User: The target is Na(+)-translocating NADH-quinone reductase subunit F from Candidatus Micrarchaeota, or possibly one domain of it: MAKVKIINDGGTLEIPDGSRLLDYTKETGMLYGCESGQCGTCICKVIKGKENLNSRSASEELILAKRSAQTNERLACQIWIKKGEVEIEY

The starting design is a 90-residue minibinder: SNAEVEMYVDQAEYAIEKYGLTTEKEKFIIIANMLTNGATEEKLDAIKIVAKKYMSEESAEKVIEKIKEVAEVNGLEAYDLIDEIAKEFN

Predicted complex (target, then binder):
Amino acid sequence: MAKVKIINDGGTLEIPDGSRLLDYTKETGMLYGCESGQCGTCICKVIKGKENLNSRSASEELILAKRSAQTNERLACQIWIKKGEVEIEY
Amino acid sequence: SNAEVEMYVDQAEYAIEKYGLTTEKEKFIIIANMLTNGATEEKLDAIKIVAKKYMSEESAEKVIEKIKEVAEVNGLEAYDLIDEIAKEFN
Repeated sequence: MAKVKIINDGGTLEIPDGSRLLDYTKETGMLYGCESGQCGTCICKVIKGKENLNSRSASEELILAKRSAQTNERLACQIWIKKGEVEIEY
Repeated sequence: SNAEVEMYVDQAEYAIEKYGLTTEKEKFIIIANMLTNGATEEKLDAIKIVAKKYMSEESAEKVIEKIKEVAEVNGLEAYDLIDEIAKEFN
């Protein structure tokens, strides 16, 4: 089981290893748009545990670059949690 | 449905225009990323429409062929395959 803490509301999710963040956070305060890494609406900060996440895809890197994102920012709809613990702020 | 195809086309066109994507590689990356959340006939149809409208005839033909391969995988495998195929565009 992986643990995902949403710092904004202090909520913690326990989800299977390898789960997509989107599938467990649509009902939270996280904002999703296209869900396909195209619009950039879901940009978020990875506060801890970035090593537990999948690597950025070319699409995510393209959009993040166009938005001048910080190095700890990702598109939430493109995040899979491989294992361990992750803390996210949006 | 035709409404779903139109929705996916609009989302892809918005991304291309908003982020000023000018290269065939950038356009392929953005439109193919639709398939990472699961392939559907509507998504495939939308990708074909956008490719024909925004890319050269040669590139559009390549996209139409290659997205069949992407449609057979999901999640992280689709990302990796999209990144590899993207190297074949300018």

Where do they meet?

Expert: All structures and binding outcomes here are computed, not measured. The site includes target loop residues Arg20, Cys34 through Gly40, Asn54, Ser57, Gln78 and Trp80, plus a helical face from Ala58 to Arg67. The binder covers it with helices 1, 2 and 5 and nearby loops.

User: Compare each binder variant with the incumbent, the best design so far. Do Asn33Glu, Asn37Lys and Gly75Tyr together make it bind better?

Expert: No, it is predicted to bind far worse, with no reliable placement. In the incumbent, Asn33 on helix 2 hydrogen-bonds to the target's Ser36 backbone and Gln78, and loop residue Asn37 to target Arg20. Lysine could repel that arginine, though any of the substitutions may be responsible.

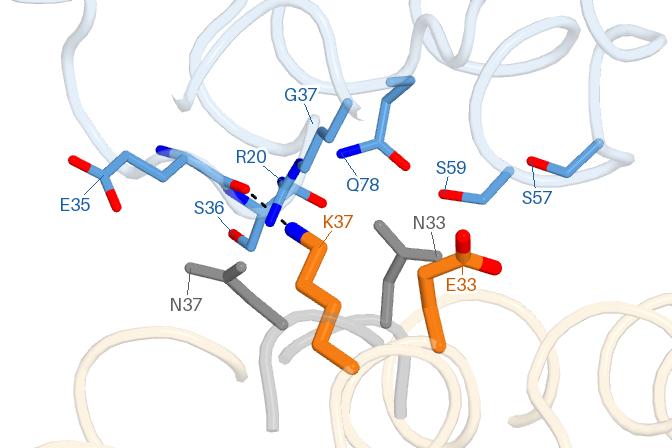
Asn33Glu and Asn37Lys near target Arg20, Ser36 and Gln78, with old side chains gray, new ones orange and target residues blue. Throughout, dashed lines are the polar contacts of just the one model drawn; some don't hold up in repeat predictions, and the text doesn't count them.

User: Determine whether binding rises after Ile29Ala.

Expert: Yes, predicted binding rises, making this the incumbent. Ile29 on helix 2 rests against target Ala58 and Ser59, whereas alanine only grazes the serine. Some contacts elsewhere go, but binder Asn37 and Tyr79 gain hydrogen bonds to target Glu35 and Ser57, respectively. The smaller side chain may let this design settle differently.

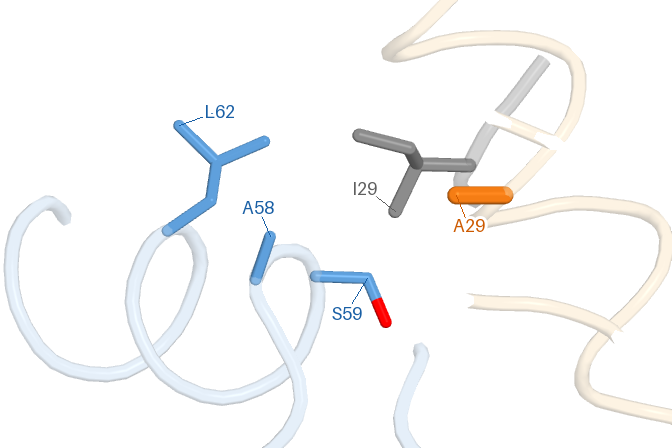
Ile29Ala beside target Ala58, Ser59 and Leu62.

User: Do Gln11Asn, Leu76Pro and Tyr79Met strengthen binding?

Expert: Yes, they strengthen modelled binding, and all are carried forward. Asn11 on helix 1 sits against target Cys34, which glutamine only brushes. On helix 5, Pro76 keeps leucine's contacts with target Asn54 and Trp80. Met79 gives up tyrosine's hydrogen bonds but still covers target Ser57, Gln78 and Trp80. Flexible, nonpolar methionine may fit there better, though its contribution is not isolated.

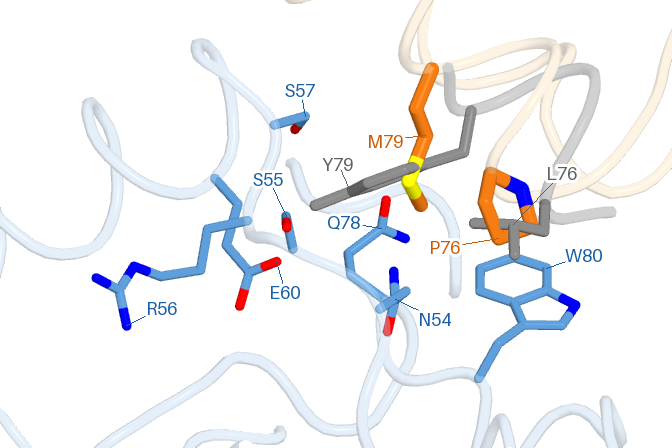
Tyr79Met and Leu76Pro near target Asn54, Ser57, Gln78 and Trp80.

User: Claim: the Met34Leu, Pro76Tyr, Asp83Thr variant and the incumbent bind about equally. True or false?

Expert: True, about equally in the prediction, so the incumbent stays. Tyr76 additionally reaches target Lys82, while Thr83 on helix 5 loses aspartate's hydrogen bond to the target's Ala58 backbone. Binder position 34 remains peripheral. Gains and losses may cancel.

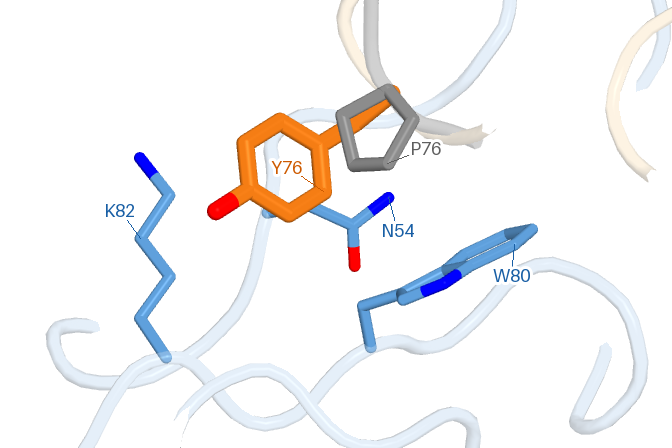
Pro76Tyr beside target Asn54, Trp80 and Lys82.

User: Would Asn11Gln, Ala29Ile and Met79Ile be expected to raise or lower binding?

Expert: Neither; expected binding is about unchanged, and none is kept. Gln11 still meets target Cys34, Ile29 regains target Ala58 and Ser59, and Ile79 holds target Ser57 and Trp80 but loses Gln78. Alanine at binder position 29 is therefore not essential in this combination.

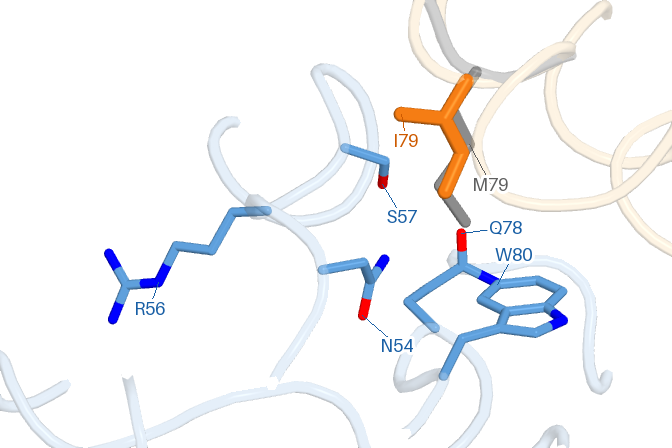
Met79Ile near target Ser57, Gln78 and Trp80.

User: Quick question: do Asn11Gln, Ala12Leu and Met79Tyr improve binding?

Expert: No, the variant is predicted to bind worse. Gln11 adds a hydrogen bond to target Gln38, which Leu12 only skims, and Tyr79 bonds to target Arg20 and Trp80. However, binder Tyr19 loses its bond to target Arg67, and binder Pro76 leaves target Asn54. New hydrogen bonds need not improve the whole interface.

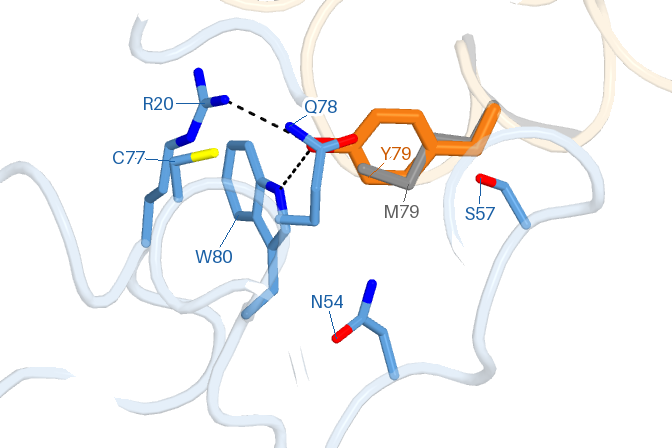
Met79Tyr near target Arg20, Gln78 and Trp80.

User: Determine whether binding rises after Leu21Val, Glu26His and Asp83Ile.

Expert: No, computed binding falls sharply, and the binder's position becomes uncertain. In the incumbent, loop residue Leu21 and helix 2 residue Glu26 both lean on target Leu62, while Asp83 bonds to the target's Ala58 backbone. Disturbing these holds on the target helix together may be too much.

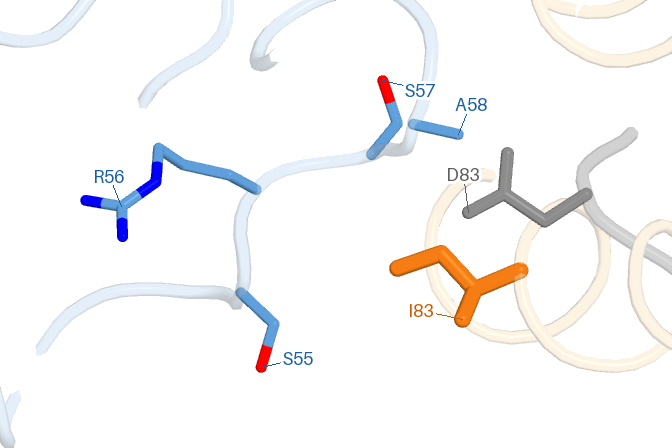
Asp83Ile beside target Ser57 and Ala58.

User: Do Ile31Asn and Gly75Ile strengthen binding?

Expert: No, predicted binding gets much weaker, with no dependable complex. The incumbent's Ile31 only grazes target Gln38, and its Gly75 target Trp80, so contacts explain little. A polar replacement in helix 2, or bulk in place of a loop glycine, might disturb the binder's own fold.

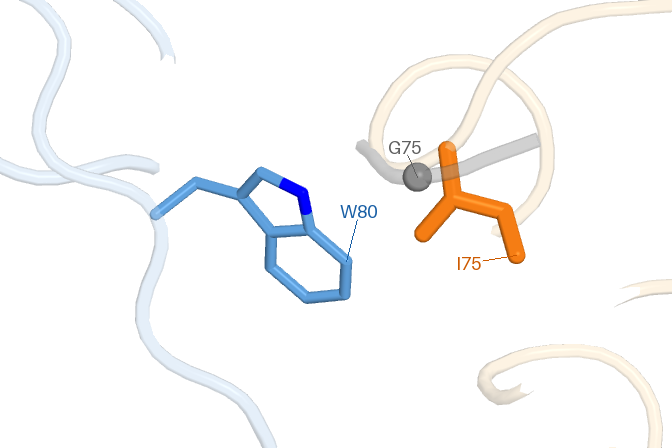
Gly75Ile beside target Trp80.

User: Claim: the Asn11Ile variant and the incumbent bind about equally. True or false?

Expert: False; the variant is modelled to bind worse. Isoleucine keeps the contact with target Cys34 and adds target Gln38, so lost packing is not the explanation. A neutral amide may suit the edge of this largely polar loop better than a branched hydrocarbon.

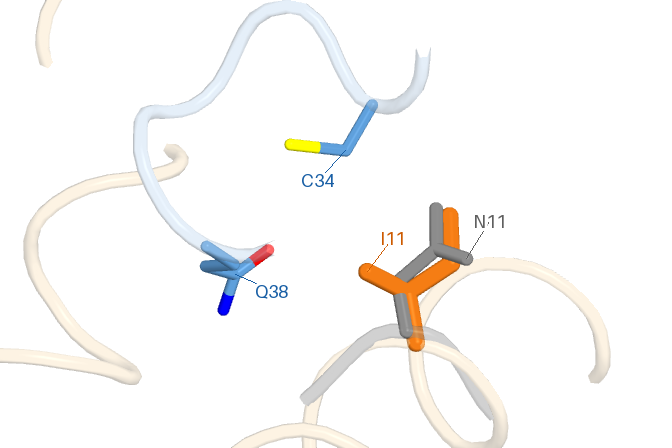
Asn11Ile beside target Cys34 and Gln38.

User: Relative to the incumbent, would Asn33Ser raise or lower binding?

Expert: Neither; predicted binding stays about level, and Asn33 remains. Serine keeps the hydrogen bond to the target's Ser36 backbone but loses the one to target Gln78, suggesting that the latter is dispensable.

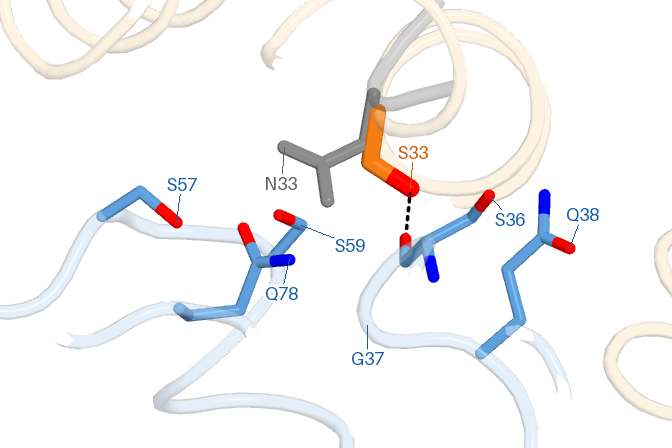
Asn33Ser near target Ser36 and Gln78.

User: Do Ala12Leu, Pro76Leu and Leu81Lys make it bind better?

Expert: No, it is predicted to bind worse. Leu12 hardly reaches target Gln38, Leu76 retains target Asn54 and Trp80, and position 81 on helix 5 makes no lasting target contact either way. The cost may be indirect: binder Ala15, Tyr19 and Asn37 lose interactions with target Gln38, Arg67 and Arg20, respectively.

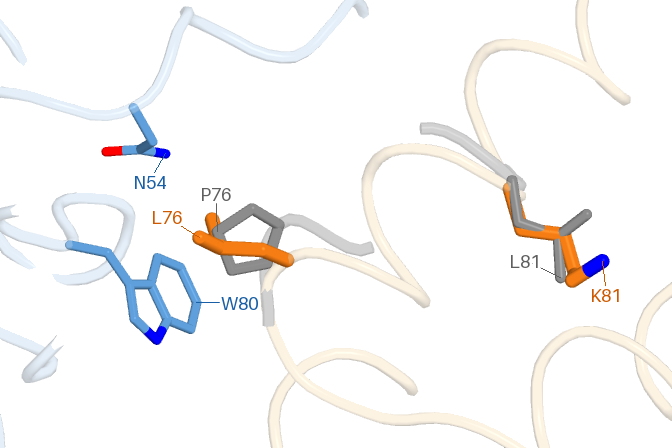
Pro76Leu and Leu81Lys, shown with target Asn54 and Trp80.

User: Determine whether binding rises after Ala12Leu, Thr36Ala and Asp83Asn.

Expert: No, it falls steeply in the prediction. Asn83 preserves aspartate's contacts with target Ser57 and Ala58, and binder positions 12 and 36 remain marginal. Yet binder Ala15 leaves target Gln38, and binder Tyr19 leaves target Arg67. Leu12 may shift helix 1, although it is not tested alone.

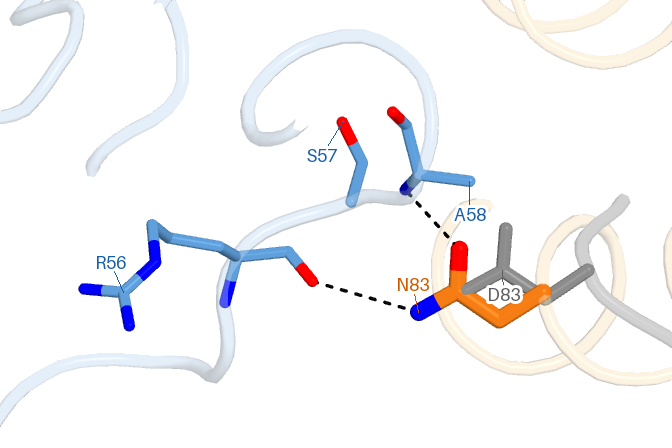
Asp83Asn beside target Ser57 and Ala58.

User: Do Asn11Glu and Pro76Glu strengthen binding?

Expert: No, modelled binding gets far weaker. Glu76 forms a salt bridge with target Lys82 but abandons target Trp80, and Glu11 keeps only a faint touch on target Cys34. Charged groups are costly to withdraw from water, and the bridge may not repay that cost and the lost packing.

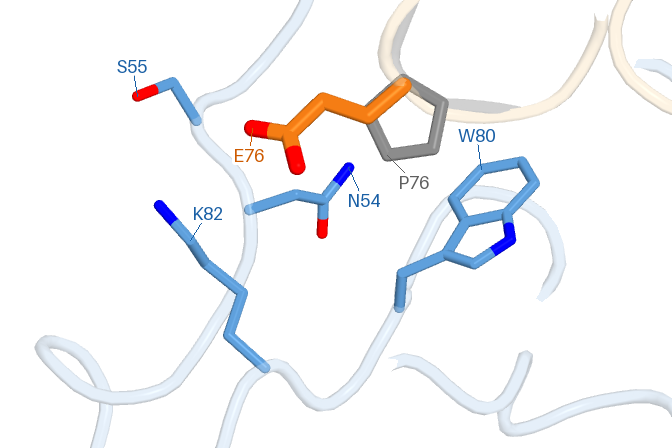
Pro76Glu near target Asn54, Trp80 and Lys82.

User: Claim: the Glu26Asp, Ile30Glu variant and the incumbent bind about equally. True or false?

Expert: False; the variant is predicted to bind far worse and cannot be placed reliably. The incumbent's Ile30, on helix 2, nestles against target Ser59, Leu62 and Ile63. A carboxylate probably suits that largely nonpolar patch poorly, and the shorter Asp26 might fall short of target Leu62.

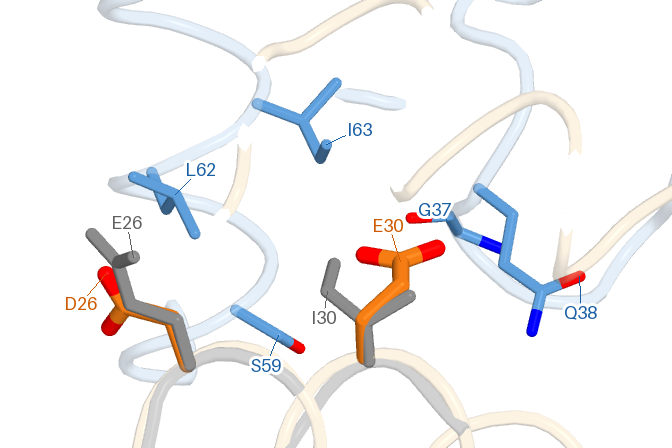
Ile30Glu and Glu26Asp, laid onto the earlier design's pose, near target Ser59, Leu62 and Ile63.

User: Would Ile30Val and Asn37Asp be expected to raise or lower binding?

Expert: Raise it, according to the prediction, and this variant becomes the incumbent. Asp37 turns a hydrogen bond with target Arg20 into a salt bridge, despite the like charge of target Glu35 nearby. Val30 sheds isoleucine's packing but keeps its backbone hydrogen bond to target Gln38, while binder Asn33 gains contact with target Ser59. Charge pairing, a closer fit or both could account for the gain.

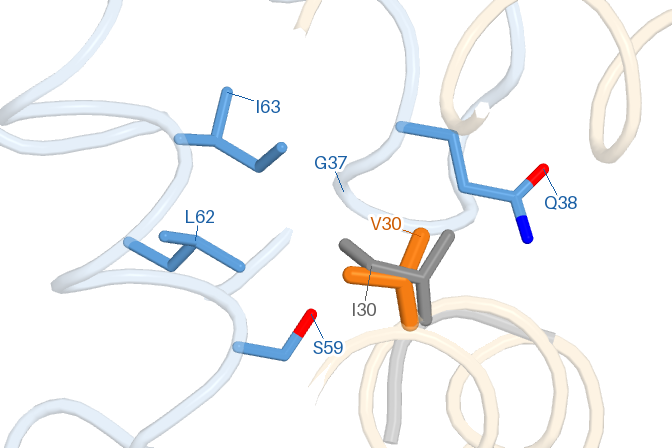
Ile30Val near target Gln38, Ser59, Leu62 and Ile63.

User: Quick question: do Val30Gln and Met79Tyr improve binding?

Expert: No, computed binding is far worse. Gln30 hydrogen-bonds to the target's Gly37 backbone and Ser59, and Tyr79 to target Gln78. But the backbone bond to target Gln38 goes, and binder Asn33 loses its hold on target Ser36 and Ser59. The longer glutamine may unseat helix 2.

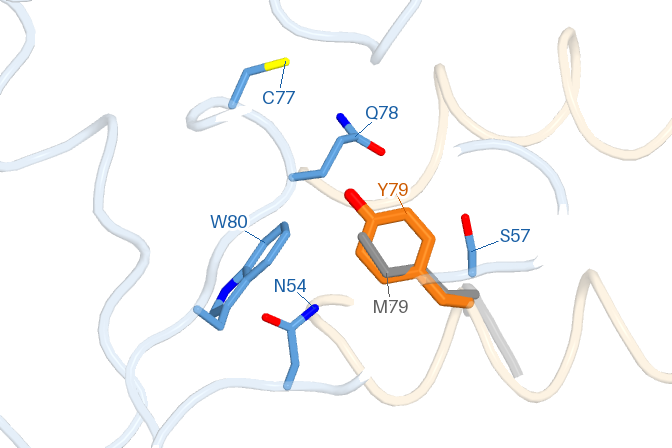
Met79Tyr beside target Ser57, Gln78 and Trp80.

User: Determine whether binding rises after Val30Ile, Pro76Leu and Met79Tyr.

Expert: No, predicted binding falls a long way. Ile30 reaches target Ile63, Leu76 keeps proline's partners, and Tyr79 hydrogen-bonds to target Ser57 and Glu60. Meanwhile binder Asn33 trades its bonds to target Ser36 and Gln78 for one to target Ser59. Together, these bulkier starting residues may shift how the binder sits.

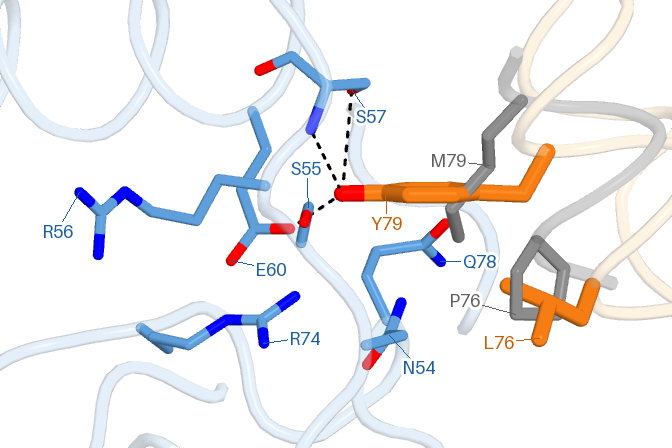
Met79Tyr and Pro76Leu near target Asn54, Ser57, Glu60 and Gln78.

User: Do Val30Tyr, Gly75Val and Pro76Thr strengthen binding?

Expert: No, modelled binding gets much weaker, and no trustworthy arrangement emerges. Tyrosine may be too large for valine's place by target Gln38, while the other substitutions alter the approach to helix 5 beside target Trp80. Their effects cannot be separated.

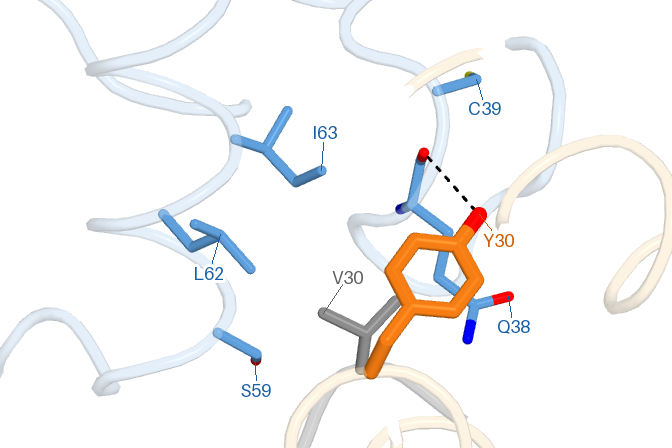
Val30Tyr near target Gln38, Leu62 and Ile63.

User: Claim: the Asn33Gln variant and the incumbent bind about equally. True or false?

Expert: True, they are predicted to bind about equally, so the incumbent stays. Glutamine keeps contact with target Ser59 but loses the hydrogen bonds to target Ser36 and Gln78. Losing those bonds is thus unlikely, by itself, to explain the earlier drops.

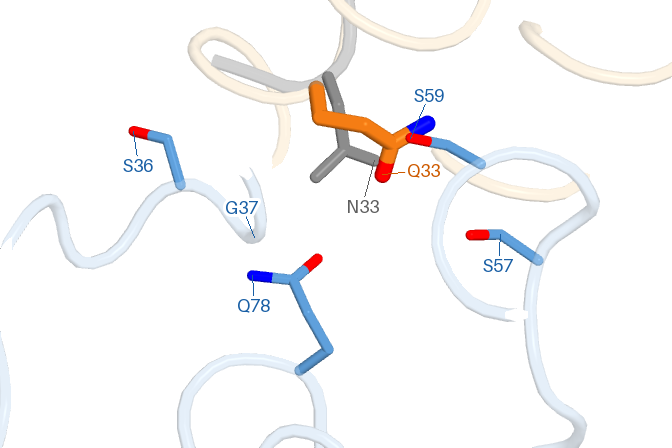
Asn33Gln near target Ser36, Ser59 and Gln78.

User: Which design is best overall?

Expert: The one carrying Gln11Asn, Ile29Ala, Ile30Val, Asn37Asp, Leu76Pro and Tyr79Met, predicted to bind far better than the start: SNAEVEMYVDNAEYAIEKYGLTTEKEKFAVIANMLTDGATEEKLDAIKIVAKKYMSEESAEKVIEKIKEVAEVNGPEAMDLIDEIAKEFN

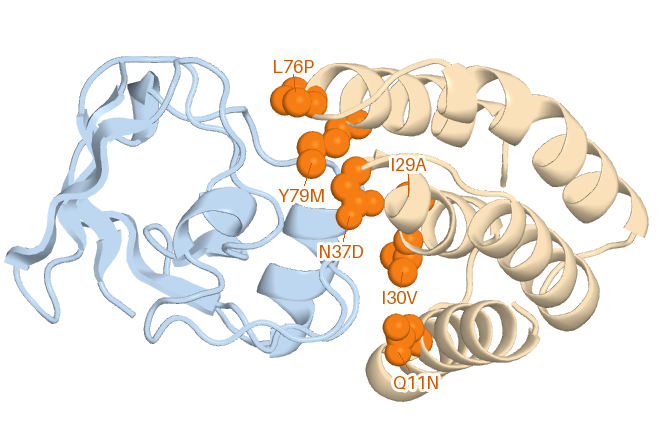
The final complex, with the target pale blue, the binder pale orange and side chains that differ from the start as orange spheres.

User: What does this target want from a binder?

Expert: The predictions favor compact side chains on helix 2: alanine at 29, which helps as a single substitution, and valine at 30, whose backbone bonds to target Gln38. Binder position 33 tolerates asparagine, serine or glutamine, and Asp37 complements target Arg20. Around target Trp80, they favor the nonpolar pair Pro76 and Met79, with binder Asp83 bonding to the target's Ala58 backbone.

On helix 1, they favor a neutral amide at 11 beside target Cys34. Binder Ala15 meets target Gln38, and binder Tyr19 spans target Cys39, Ile63, Lys66 and Arg67, though neither is varied. Binder Leu21 and Glu26 cover target Leu62.

The predictions disfavor isoleucine at binder position 11. With less certainty, because the substitutions come in groups, they also argue against replacing Gly75, restoring Tyr79, or placing leucine at 12, glutamate at 11 and 76, lysine at 37, or a large polar or charged side chain at 30. Overall, they appear to reward a comfortable fit more than extra hydrogen bonds.